Minibinder design against a Brevibacillus brevis carbohydrate deacetylase

The target is carbohydrate deacetylase from Brevibacillus brevis.

Target sequence, possibly a single domain: MKLIVNADDFGYSKGVNLGIVEAHREGVVTSATLMVNMEGFEHAVGLAKEHPTLGVGIHLVLTCGSPVSQDVPSLTDGEGRFRRGQDHLISAVPEEIERELRAQLGRFVAAGLKLTHIDSHHHVHAHPAILPIVLKLAEEYRVPVRYPWLFGTQEKRDQLSILTTEGFSHHFYGDDLTVQSFVRIVEDMADYPVVEIMTHPAYLDEAVLTGSSYAKQRTTELKILTAAELKQYIHDQKIQLVTFSELG

Starting binder sequence: MTEEERKILRLIAEWFFESGEAEKFIKKNPHAKEKLEKVKNAKDEDEELEAFVPLFVSFLNSFQH

In silico complex, binder last:
């Protein structure tokens, strides 16, 4: 089994950034996805360059912070910030969606990082109005996409020409997580050739405490992802920790 | 809704109902039961997919943090 352990929300804040780097340096995190519109962006870019073994993809954002592009009124509130939630996205203007997502990818590339893959904050890439655009951009950039919950069979996967993992879990999330929570997820997907597990390790700062309802739980994730017991399990099971470059 | 969006939405719905994710979501989010009933009561596929969109968007919104 090959395992990608992705830390979401890279670039959210300095505390999130430092927790992700710690989870990589001292733990099992191999991959992170970068939000290009959040206040921690420049700090995260600097850290990514200092840690070249960390695979860095883009974390597309339509649900917090502000757009990178101008003139995307169907995506924003009256103050020019992204609307909360995803209810509005079904009626958003497709040209504005594509303009914004291209601008985010452009900012990522302009930072001088090698794009490993595409995912999104709050899984917005799986939204039916968004996914066709994301698949087009992924093909254009020649990178994989986080599994978007589309596929019941291998035959249906092959029809969409999407490069993604065989398995993906969003279930390492919530209260009362343990090392065994992570281990159970790995065991449930042991027969898949390549698996991604979503994580949110962080140190806390003001930005996380005031901007996210998922705050203290991130510190529990950081502890688990750096635990000697988890590292021993990964070693003993001969699990190969990889990045999305393994898919392409 | 475009034909490409409809095709994608069928694949999402197949995954959502067959993977056990719908059951887990409704258990944690009982307010979504009304949206589920609209899907169940749809008279044809077009109405079913249209009703599925608000249900799936509620699922995506559960990841807001």
């Amino acid at each position: 089994m090959k395992l990608i352990v992705n830390a979401d929300d890279f670039g959210y804040s300095k505390g999130v950034n430092l927790g992700i780097v710690e989870a990589h340096r001292e733990g099992v995190v191999t991959s992170a996805t970068l939000m290009v519109n959040m206040e921690g962006f420049e700090h995260a870019v600097g850290l990514a360059k200092e840690h070249p073994t960390l695979g860095v993809g883009i974390h597309l954002v339509l649900t917090c912070g502000s757009p990178v592009s101008q003139d995307v009124p169907s995506l924003t509130d009256g103050e020019g910030r992204f609307r909360r939630g995803q209810d509005h996205l079904i009626s958003a203007v497709p040209e504005e969606i594509e303009r914004e997502l291209r601008a985010q990818l452009g900012r990522f590339v302009a930072a001088g990082l090698k794009l490993t893959h595409i995912d999104s904050h709050h899984h917005v890439h799986a939204h039916p109005a968004i996914l066709p655009i994301v698949l087009k951009l992924a093909e254009e950039y020649r990178v994989p996409v986080r599994y978007p919950w589309l596929f019941g069979t291998q035959e249906k996967r092959d029809q969409l020409s999407i490069l993604t993992t065989e398995g993906f879990s969003h279930h390492f999330y919530g209260d009362d997580l343990t090392v065994q929570s992570f281990v159970r997820i790995v065991e449930d997907m042991a027969d898949y050739p390549v698996v991604e597990i979503m994580t949110h390790p962080a140190y806390l700062d003001e930005a996380v405490l005031t901007g996210s309802s998922y705050a203290k739980q991130r510190t529990t994730e950081l502890k688990i992802l750096t635990a000697a017991e988890l590292k021993q399990y990964i070693h003993d099971q001969k699990i190969q920790l990889v990045t999305f470059s393994e898919l392409g | 809704m475009t034909e490409e969006e409809r095709k994608i939405l069928r694949l999402i719905a197949e995954w959502f109902f067959e993977s056990g994710e719908a059951e887990k979501f409704i258990k944690k989010n009982p307010h979504a039961k009304e949206k589920l009933e609209k899907v169940k009561n749809a008279k044809d596929e077009d109405e079913e997919l249209e009703a599925f969109v608000p249900l799936f968007v509620s699922f995506l919104n559960s990841f807001q943090h």

Every structure and every statement about binding here comes from computational prediction, not from measurement.

The first variant makes the change p.Trp15Tyr in binder helix 1 and is predicted to bind about as well as the starting design. The tryptophan rests against target Trp149, while the tyrosine also reaches target Tyr147 and Phe151. Binder Leu11, Phe56 and Phe63 each lose some packing, which may offset that gain. The starting design remains the template, the best design so far and the basis for the next variant.

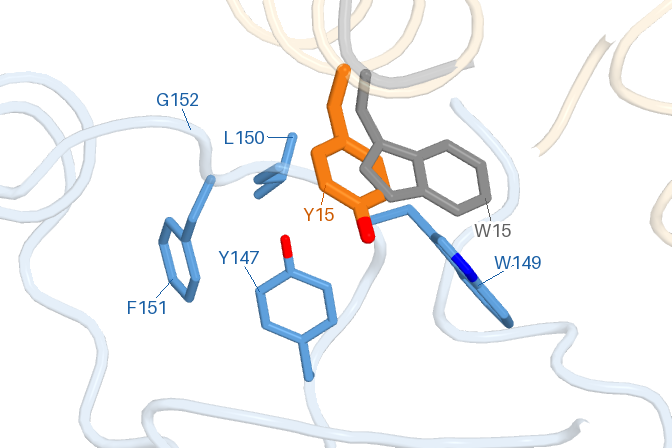
The p.Trp15Tyr change beside target Tyr147, Trp149 and Phe151, with the old side chain gray, the new one orange and target residues blue. Only one of the repeated predictions is pictured each time, with dashes for its possible hydrogen bonds; the description keeps to bonds found in a majority of the models.

With p.Trp15Leu, the predicted effect is positive. Leucine keeps the contact with target Trp149 and adds target Phe151 and Lys156, while binder Ile12 moves from target Leu150 to Trp149. Tyrosine also reaches Phe151 without benefit, so the likelier explanation is that a smaller aliphatic side chain lets helix 1 settle against these aromatic rings. This variant becomes the template.

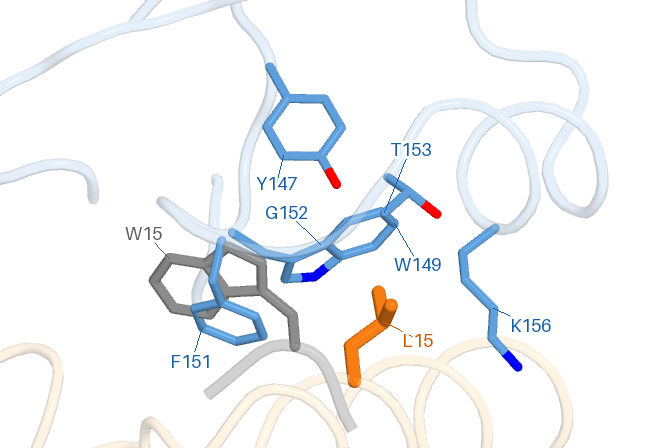
The p.Trp15Leu change with target Trp149, Phe151 and Lys156.

Combining p.Leu11Tyr, p.Phe16Val, p.Ser19Tyr and p.His65Ala is computed to be strongly unfavorable. In the template, binder Leu11 lies against target Lys156, Gln159 and Leu160, binder Phe16 and, marginally, Ser19 meet target Phe151, and binder His65 contacts target His123 and Met198. The variant cannot be placed reliably on the target, so the loss cannot be traced to one change. None is kept.

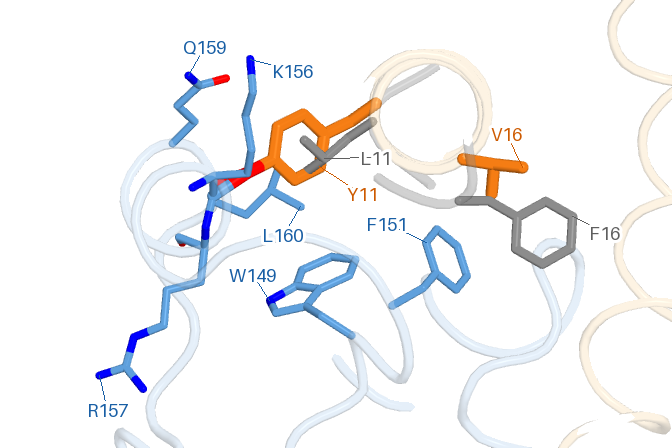
The p.Leu11Tyr and p.Phe16Val changes near target Phe151, Lys156 and Leu160.

A variant with p.Phe16Met, p.Phe59Lys, p.Gln64Ile and p.His65Asn is predicted to bind worse. Binder Met16 and Lys59 still touch target Phe151, but neither offers it an aromatic ring, and binder Phe56 loses its contact there. In the binder's terminal loop, residue 64 leaves target Tyr173 for Gly85 and His122, while the Asn65 backbone hydrogen bonds to target Tyr173 and Ser213. Poorer packing around Phe151 is a plausible cause, though it is not isolated. The template stays.

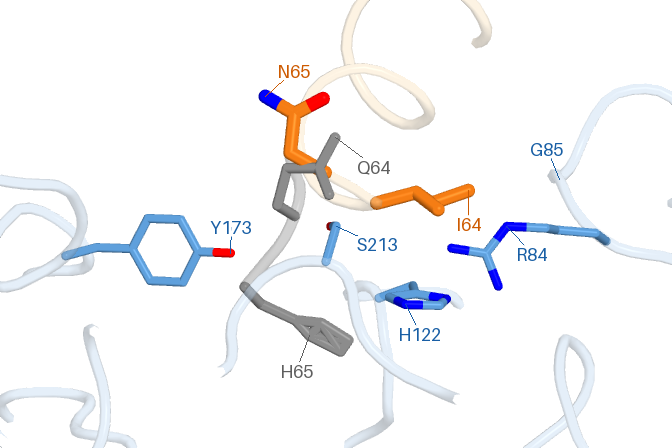
The p.His65Asn and p.Gln64Ile changes near target Gly85, His122, Tyr173 and Ser213, with the old binder laid onto the new pose.

For p.Leu11Asn, p.Leu15Ile, p.Glu21Leu and p.Gln64Ile together, the predicted effect is strongly negative. No dependable model of the complex emerges. Asparagine puts a polar amide where binder Leu11 meets target Leu160, and isoleucine branches closer to the backbone than binder Leu15, which fits against target Trp149 and Phe151. Either could disturb helix 1, but the changes also replace binder Glu21 on target Phe151 and binder Gln64 on target Tyr173. The set is dropped.

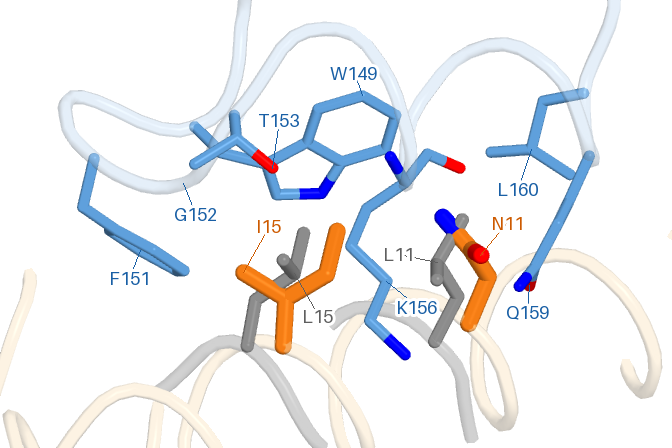
The p.Leu15Ile and p.Leu11Asn changes beside target Trp149, Phe151 and Leu160.

The changes p.Leu11Phe, p.Glu14Lys, p.Phe56Tyr and p.Phe63Leu leave predicted binding about the same. Binder Phe11 stays on target Leu160 and exchanges target Lys156 and Gln159 for Trp149, Arg157 and Asp158. Lysine at binder position 14 gives up the salt bridge to target Lys156, while binder Tyr56 and Leu63 keep their predecessors' partners. New packing may balance the missing charge pair. The template is unchanged.

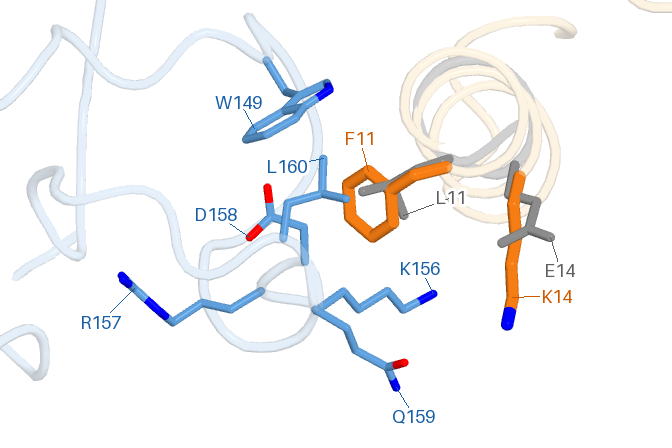
The p.Leu11Phe and p.Glu14Lys changes with target Trp149, Lys156 and Leu160.

Pairing p.Leu15Tyr with p.Leu60Asn is computed to be unfavorable. Leu60, in binder helix 4, sits against target Gln86, Ala126 and His127. Asparagine hydrogen bonds to target Gln86 and the His123 backbone but leaves Ala126 and His127. Binder Tyr15 lacks the leucine's contacts with target Phe151 and Lys156, and the whole binder shifts. The new polar bonds apparently do not repay the lost leucine packing, and neither change is kept.

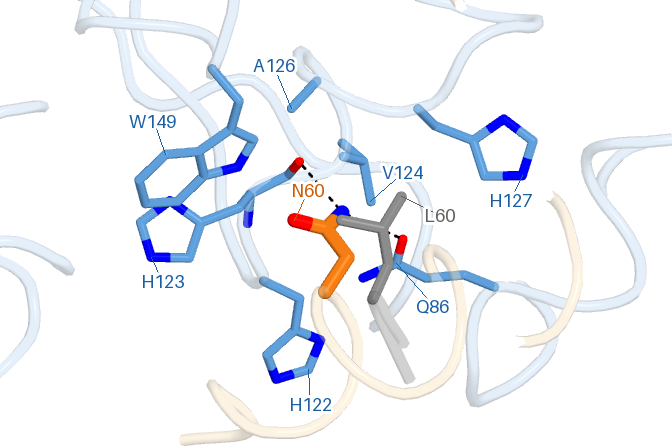
The p.Leu60Asn change among target Gln86, His123, Ala126 and His127.

With p.Ile8Phe and p.Glu21Trp, the design is predicted to bind far worse. In the template, binder Ile8 fits against target Leu131 and Pro132, and Glu21 of binder helix 2 lies on target Phe151. Both replacements are bulky and might crowd these sites, but there is no trustworthy bound structure to confirm it. The template is retained.

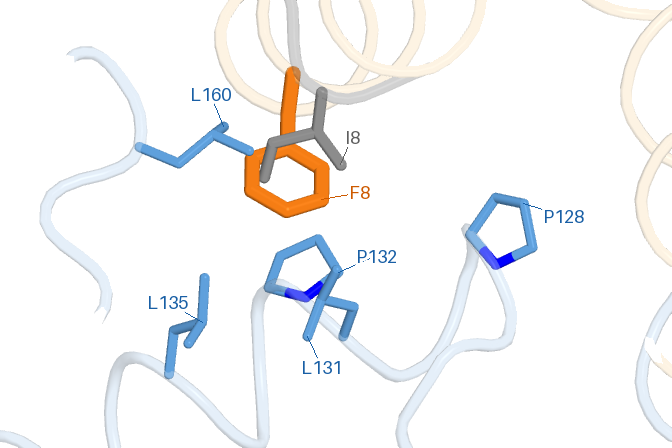
The p.Ile8Phe change near target Pro128, Leu131 and Pro132.

On its own, p.Phe59Tyr has a neutral predicted effect. Either ring at this binder helix 4 position rests on target Phe151, so the added hydroxyl seems tolerated. Hydrogen bonds appear from binder Gln64 and His65 to target His122 and Tyr173, respectively, without a clear benefit. The variant is not adopted.

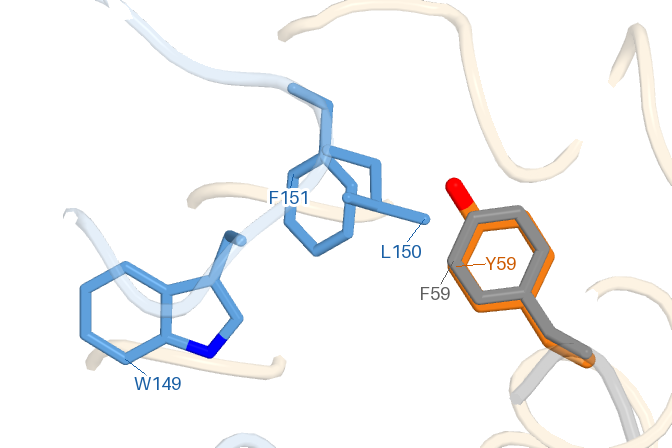
The p.Phe59Tyr change beside target Trp149, Leu150 and Phe151.

The predicted effect of p.Leu15Trp with p.Gln64Met is negative. The restored tryptophan touches target Trp149 and Leu150 but not Phe151 or Lys156, and binder Ile12 comes off target Trp149. Binder Met64 leaves target Tyr173 for Thr63, Arg84, Gly85 and His122. The result agrees with the earlier preference for leucine at binder position 15, although the methionine's share is not separated. The template keeps Leu15 and Gln64.

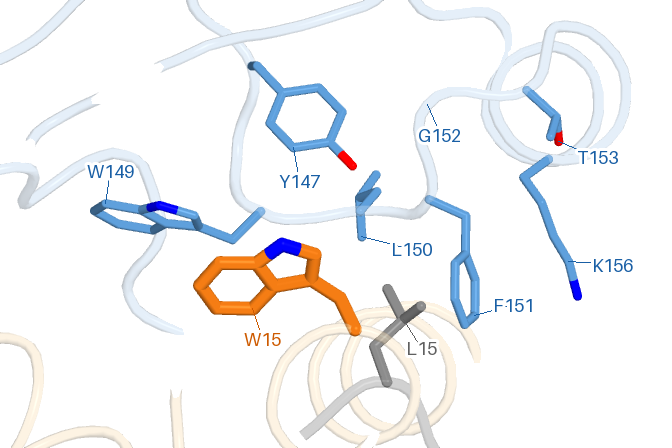
The p.Leu15Trp change with target Trp149, Leu150, Phe151 and Lys156.

A variant carrying p.Phe16Tyr and p.Asn61Gly is predicted to bind much like the template. Binder Tyr16 stays on target Phe151, while glycine removes the hydrogen bonds from binder Asn61 to target Asp87 and the Gln86 backbone. The binder shifts, bringing its Glu5 into a salt bridge with target Lys136 but also near the negative target Glu98. The Asn61 bonds appear dispensable in this setting. Neither change carries forward.

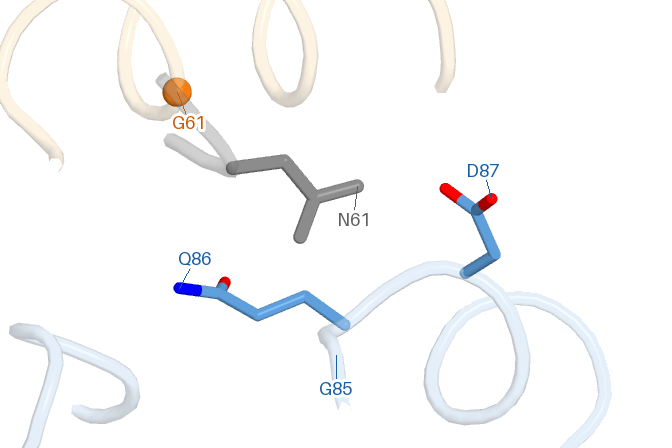
The p.Asn61Gly change next to target Gly85, Gln86 and Asp87.

Together, p.Ile8Leu, p.Phe63Leu, p.Gln64Met and p.His65Arg are computed to be favorable. Binder Leu8 holds target Leu131 and Pro132 and adds Trp149. Binder Leu63 keeps target Leu150 and trades His170 for His123. In the binder's loop, Met64 lies along target Thr63, Gly85, Gln86 and His122, while Arg65 leaves target His123 and Met198 to cover Tyr173, which residue 64 has vacated. Covering both patches may help, but no single change can be credited. All four enter the template.

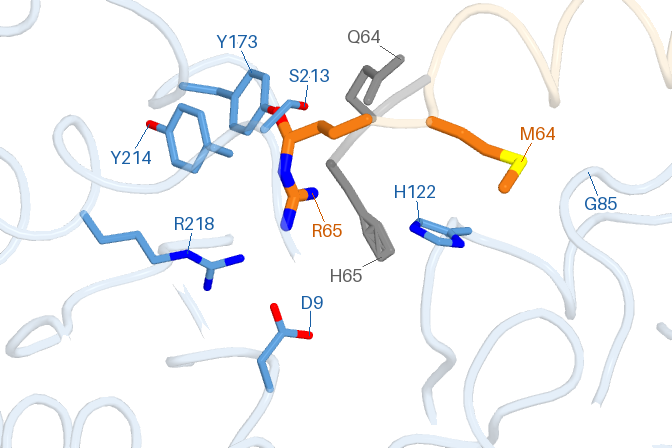
The p.His65Arg and p.Gln64Met changes near target Gly85, His122 and Tyr173, with the old binder laid onto the new pose.

For p.Glu4Ser with p.Phe59Tyr, the predicted effect is slightly positive. Binder residue 4 has no stable target contact before or after, and binder residue 59 remains on target Phe151. Binder Ile12 gains target Pro128, while binder Leu8 loses target Leu131 and Trp149. These contacts do not explain the small gain, and the tyrosine alone is neutral in the earlier template. Both changes are carried forward.

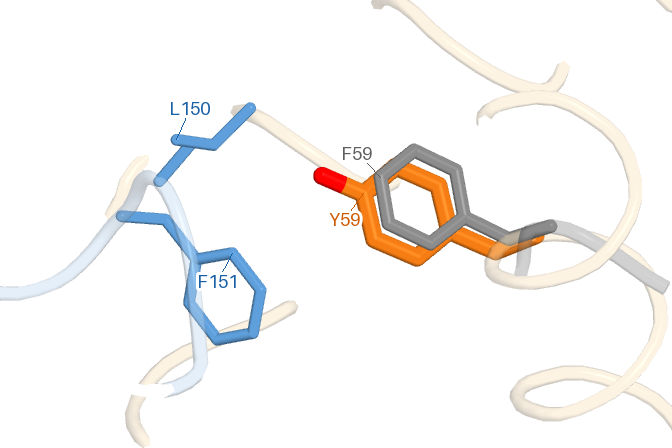
The p.Phe59Tyr change with target Leu150 and Phe151.

The variant with p.Leu11Tyr and p.Glu18Asp is predicted to bind worse. Binder Tyr11 keeps target Leu160, exchanges Gln159 for Lys156, and hydrogen bonds to the target backbone at Lys156 and Arg157. Binder Asp18 preserves the salt bridge to target Lys156 with a shorter side chain. The contacts show no obvious defect, though burying a hydroxyl or shortening the acid could carry a cost. The pair is discarded.

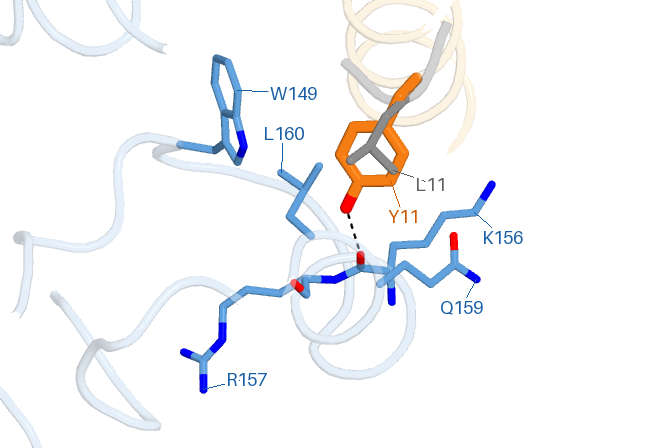
The p.Leu11Tyr change beside target Lys156, Arg157 and Leu160.

The single change p.Glu14Arg is computed to be unfavorable. Binder Glu14 forms a salt bridge with target Lys156, whereas arginine only grazes target Gln159. Binder Arg65 also comes away from target Tyr173. Replacing an acid with a positive charge near the lysine probably contributes, in which case the earlier Lys14 variant may be cushioned by its other changes. Glu14 stays in the template.

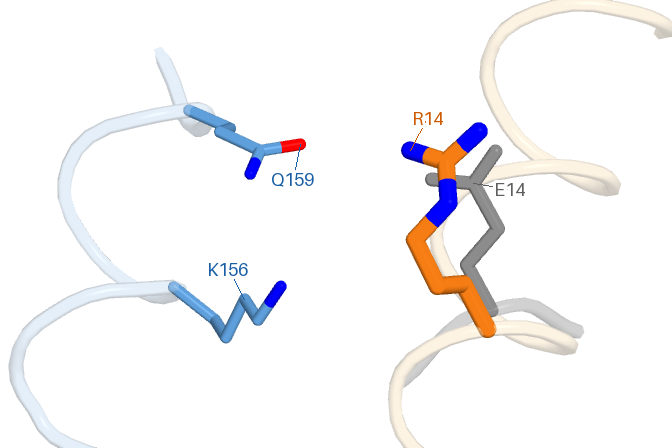
The p.Glu14Arg change near target Lys156 and Gln159.

Introducing p.Ser19Gln and p.Pro54Phe makes little difference to predicted binding. Binder Gln19 keeps the serine's contact with target Phe151, adds Gly152, and hydrogen bonds to target Glu155 and the Thr153 backbone. Binder Phe54 rests on target Ile90, which the proline hardly reaches. Binder Ile12 and Leu15 lose some packing, perhaps cancelling these additions. The template stands.

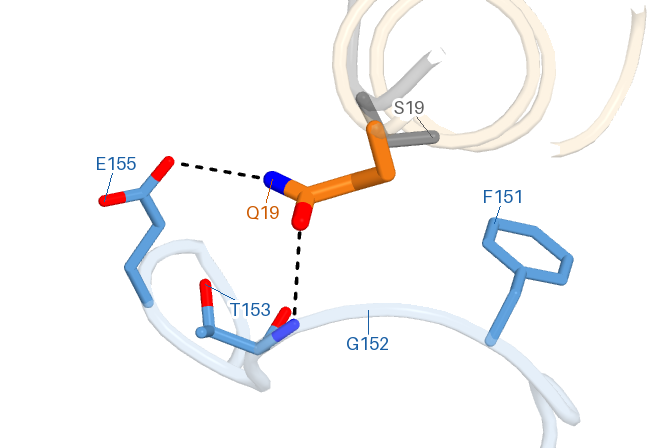
The p.Ser19Gln change with target Phe151, Gly152, Thr153 and Glu155.

The combination of p.Glu14Arg, p.Phe16Trp, p.Lys28Arg and p.Pro54Lys is computed to be roughly neutral. Binder Arg14 now sits near the like charge of target Lys156 but hydrogen bonds to target Gln159. Binder Trp16 stays on target Phe151, binder Arg28 makes no lasting contact, and binder Lys54 only brushes target Ile90. The hydrogen bond or the larger ring may make up for the lost salt bridge. These changes are not adopted.

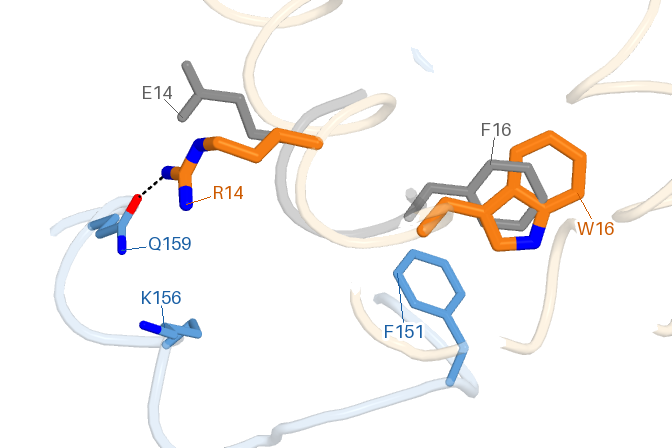
The p.Glu14Arg and p.Phe16Trp changes beside target Phe151, Lys156 and Gln159.

The best design overall carries p.Glu4Ser, p.Ile8Leu, p.Trp15Leu, p.Phe59Tyr, p.Phe63Leu, p.Gln64Met and p.His65Arg. It is predicted to bind far better than the starting design, and its interface is modelled with confidence.

Final binder sequence: MTESERKLLRLIAELFFESGEAEKFIKKNPHAKEKLEKVKNAKDEDEELEAFVPLFVSYLNSLMR

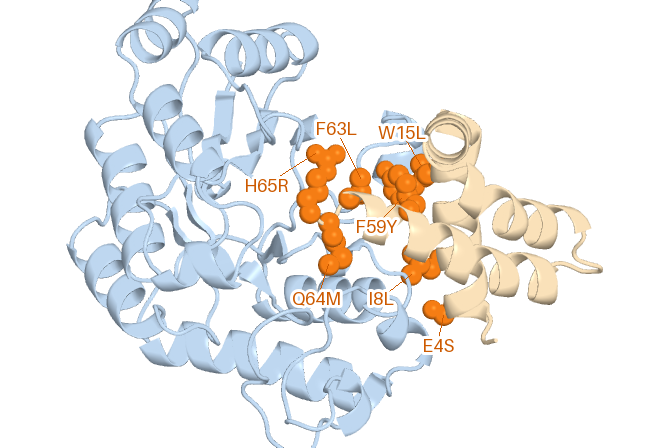
The whole final complex, with the target pale blue, the binder pale orange and side chains that differ from the start as orange spheres.

The predictions favor a binder that lays a largely hydrophobic face of helices 1 and 4 across target Pro128, Pro132, Trp149 and Phe151. The clearest preference is for leucine over tryptophan or tyrosine at binder position 15. Binder Leu8, Leu9, Leu11 and Ile12 extend that aliphatic surface, aromatic rings at binder positions 16, 56 and 59 gather around target Phe151, and binder Val57 and Leu60 cover target Gln86 and His127. Binder Glu14 and Glu18 pair with target Lys156, and an acid is favored at position 14, although its loss is tolerated in some combinations. In the binder's loop, Met64 against target Gly85 and His122 and Arg65 against target Tyr173 are favored as part of a group of changes.

The predictions argue against arginine alone at binder position 14. Less certainly, because these changes come in combinations, they disfavor phenylalanine at binder position 8, tyrosine or asparagine at 11, leucine or tryptophan at 21, lysine at 59 and asparagine at 60. Extra hydrogen bonds repeatedly bring no predicted gain, so well-fitted nonpolar packing appears to matter more on this surface.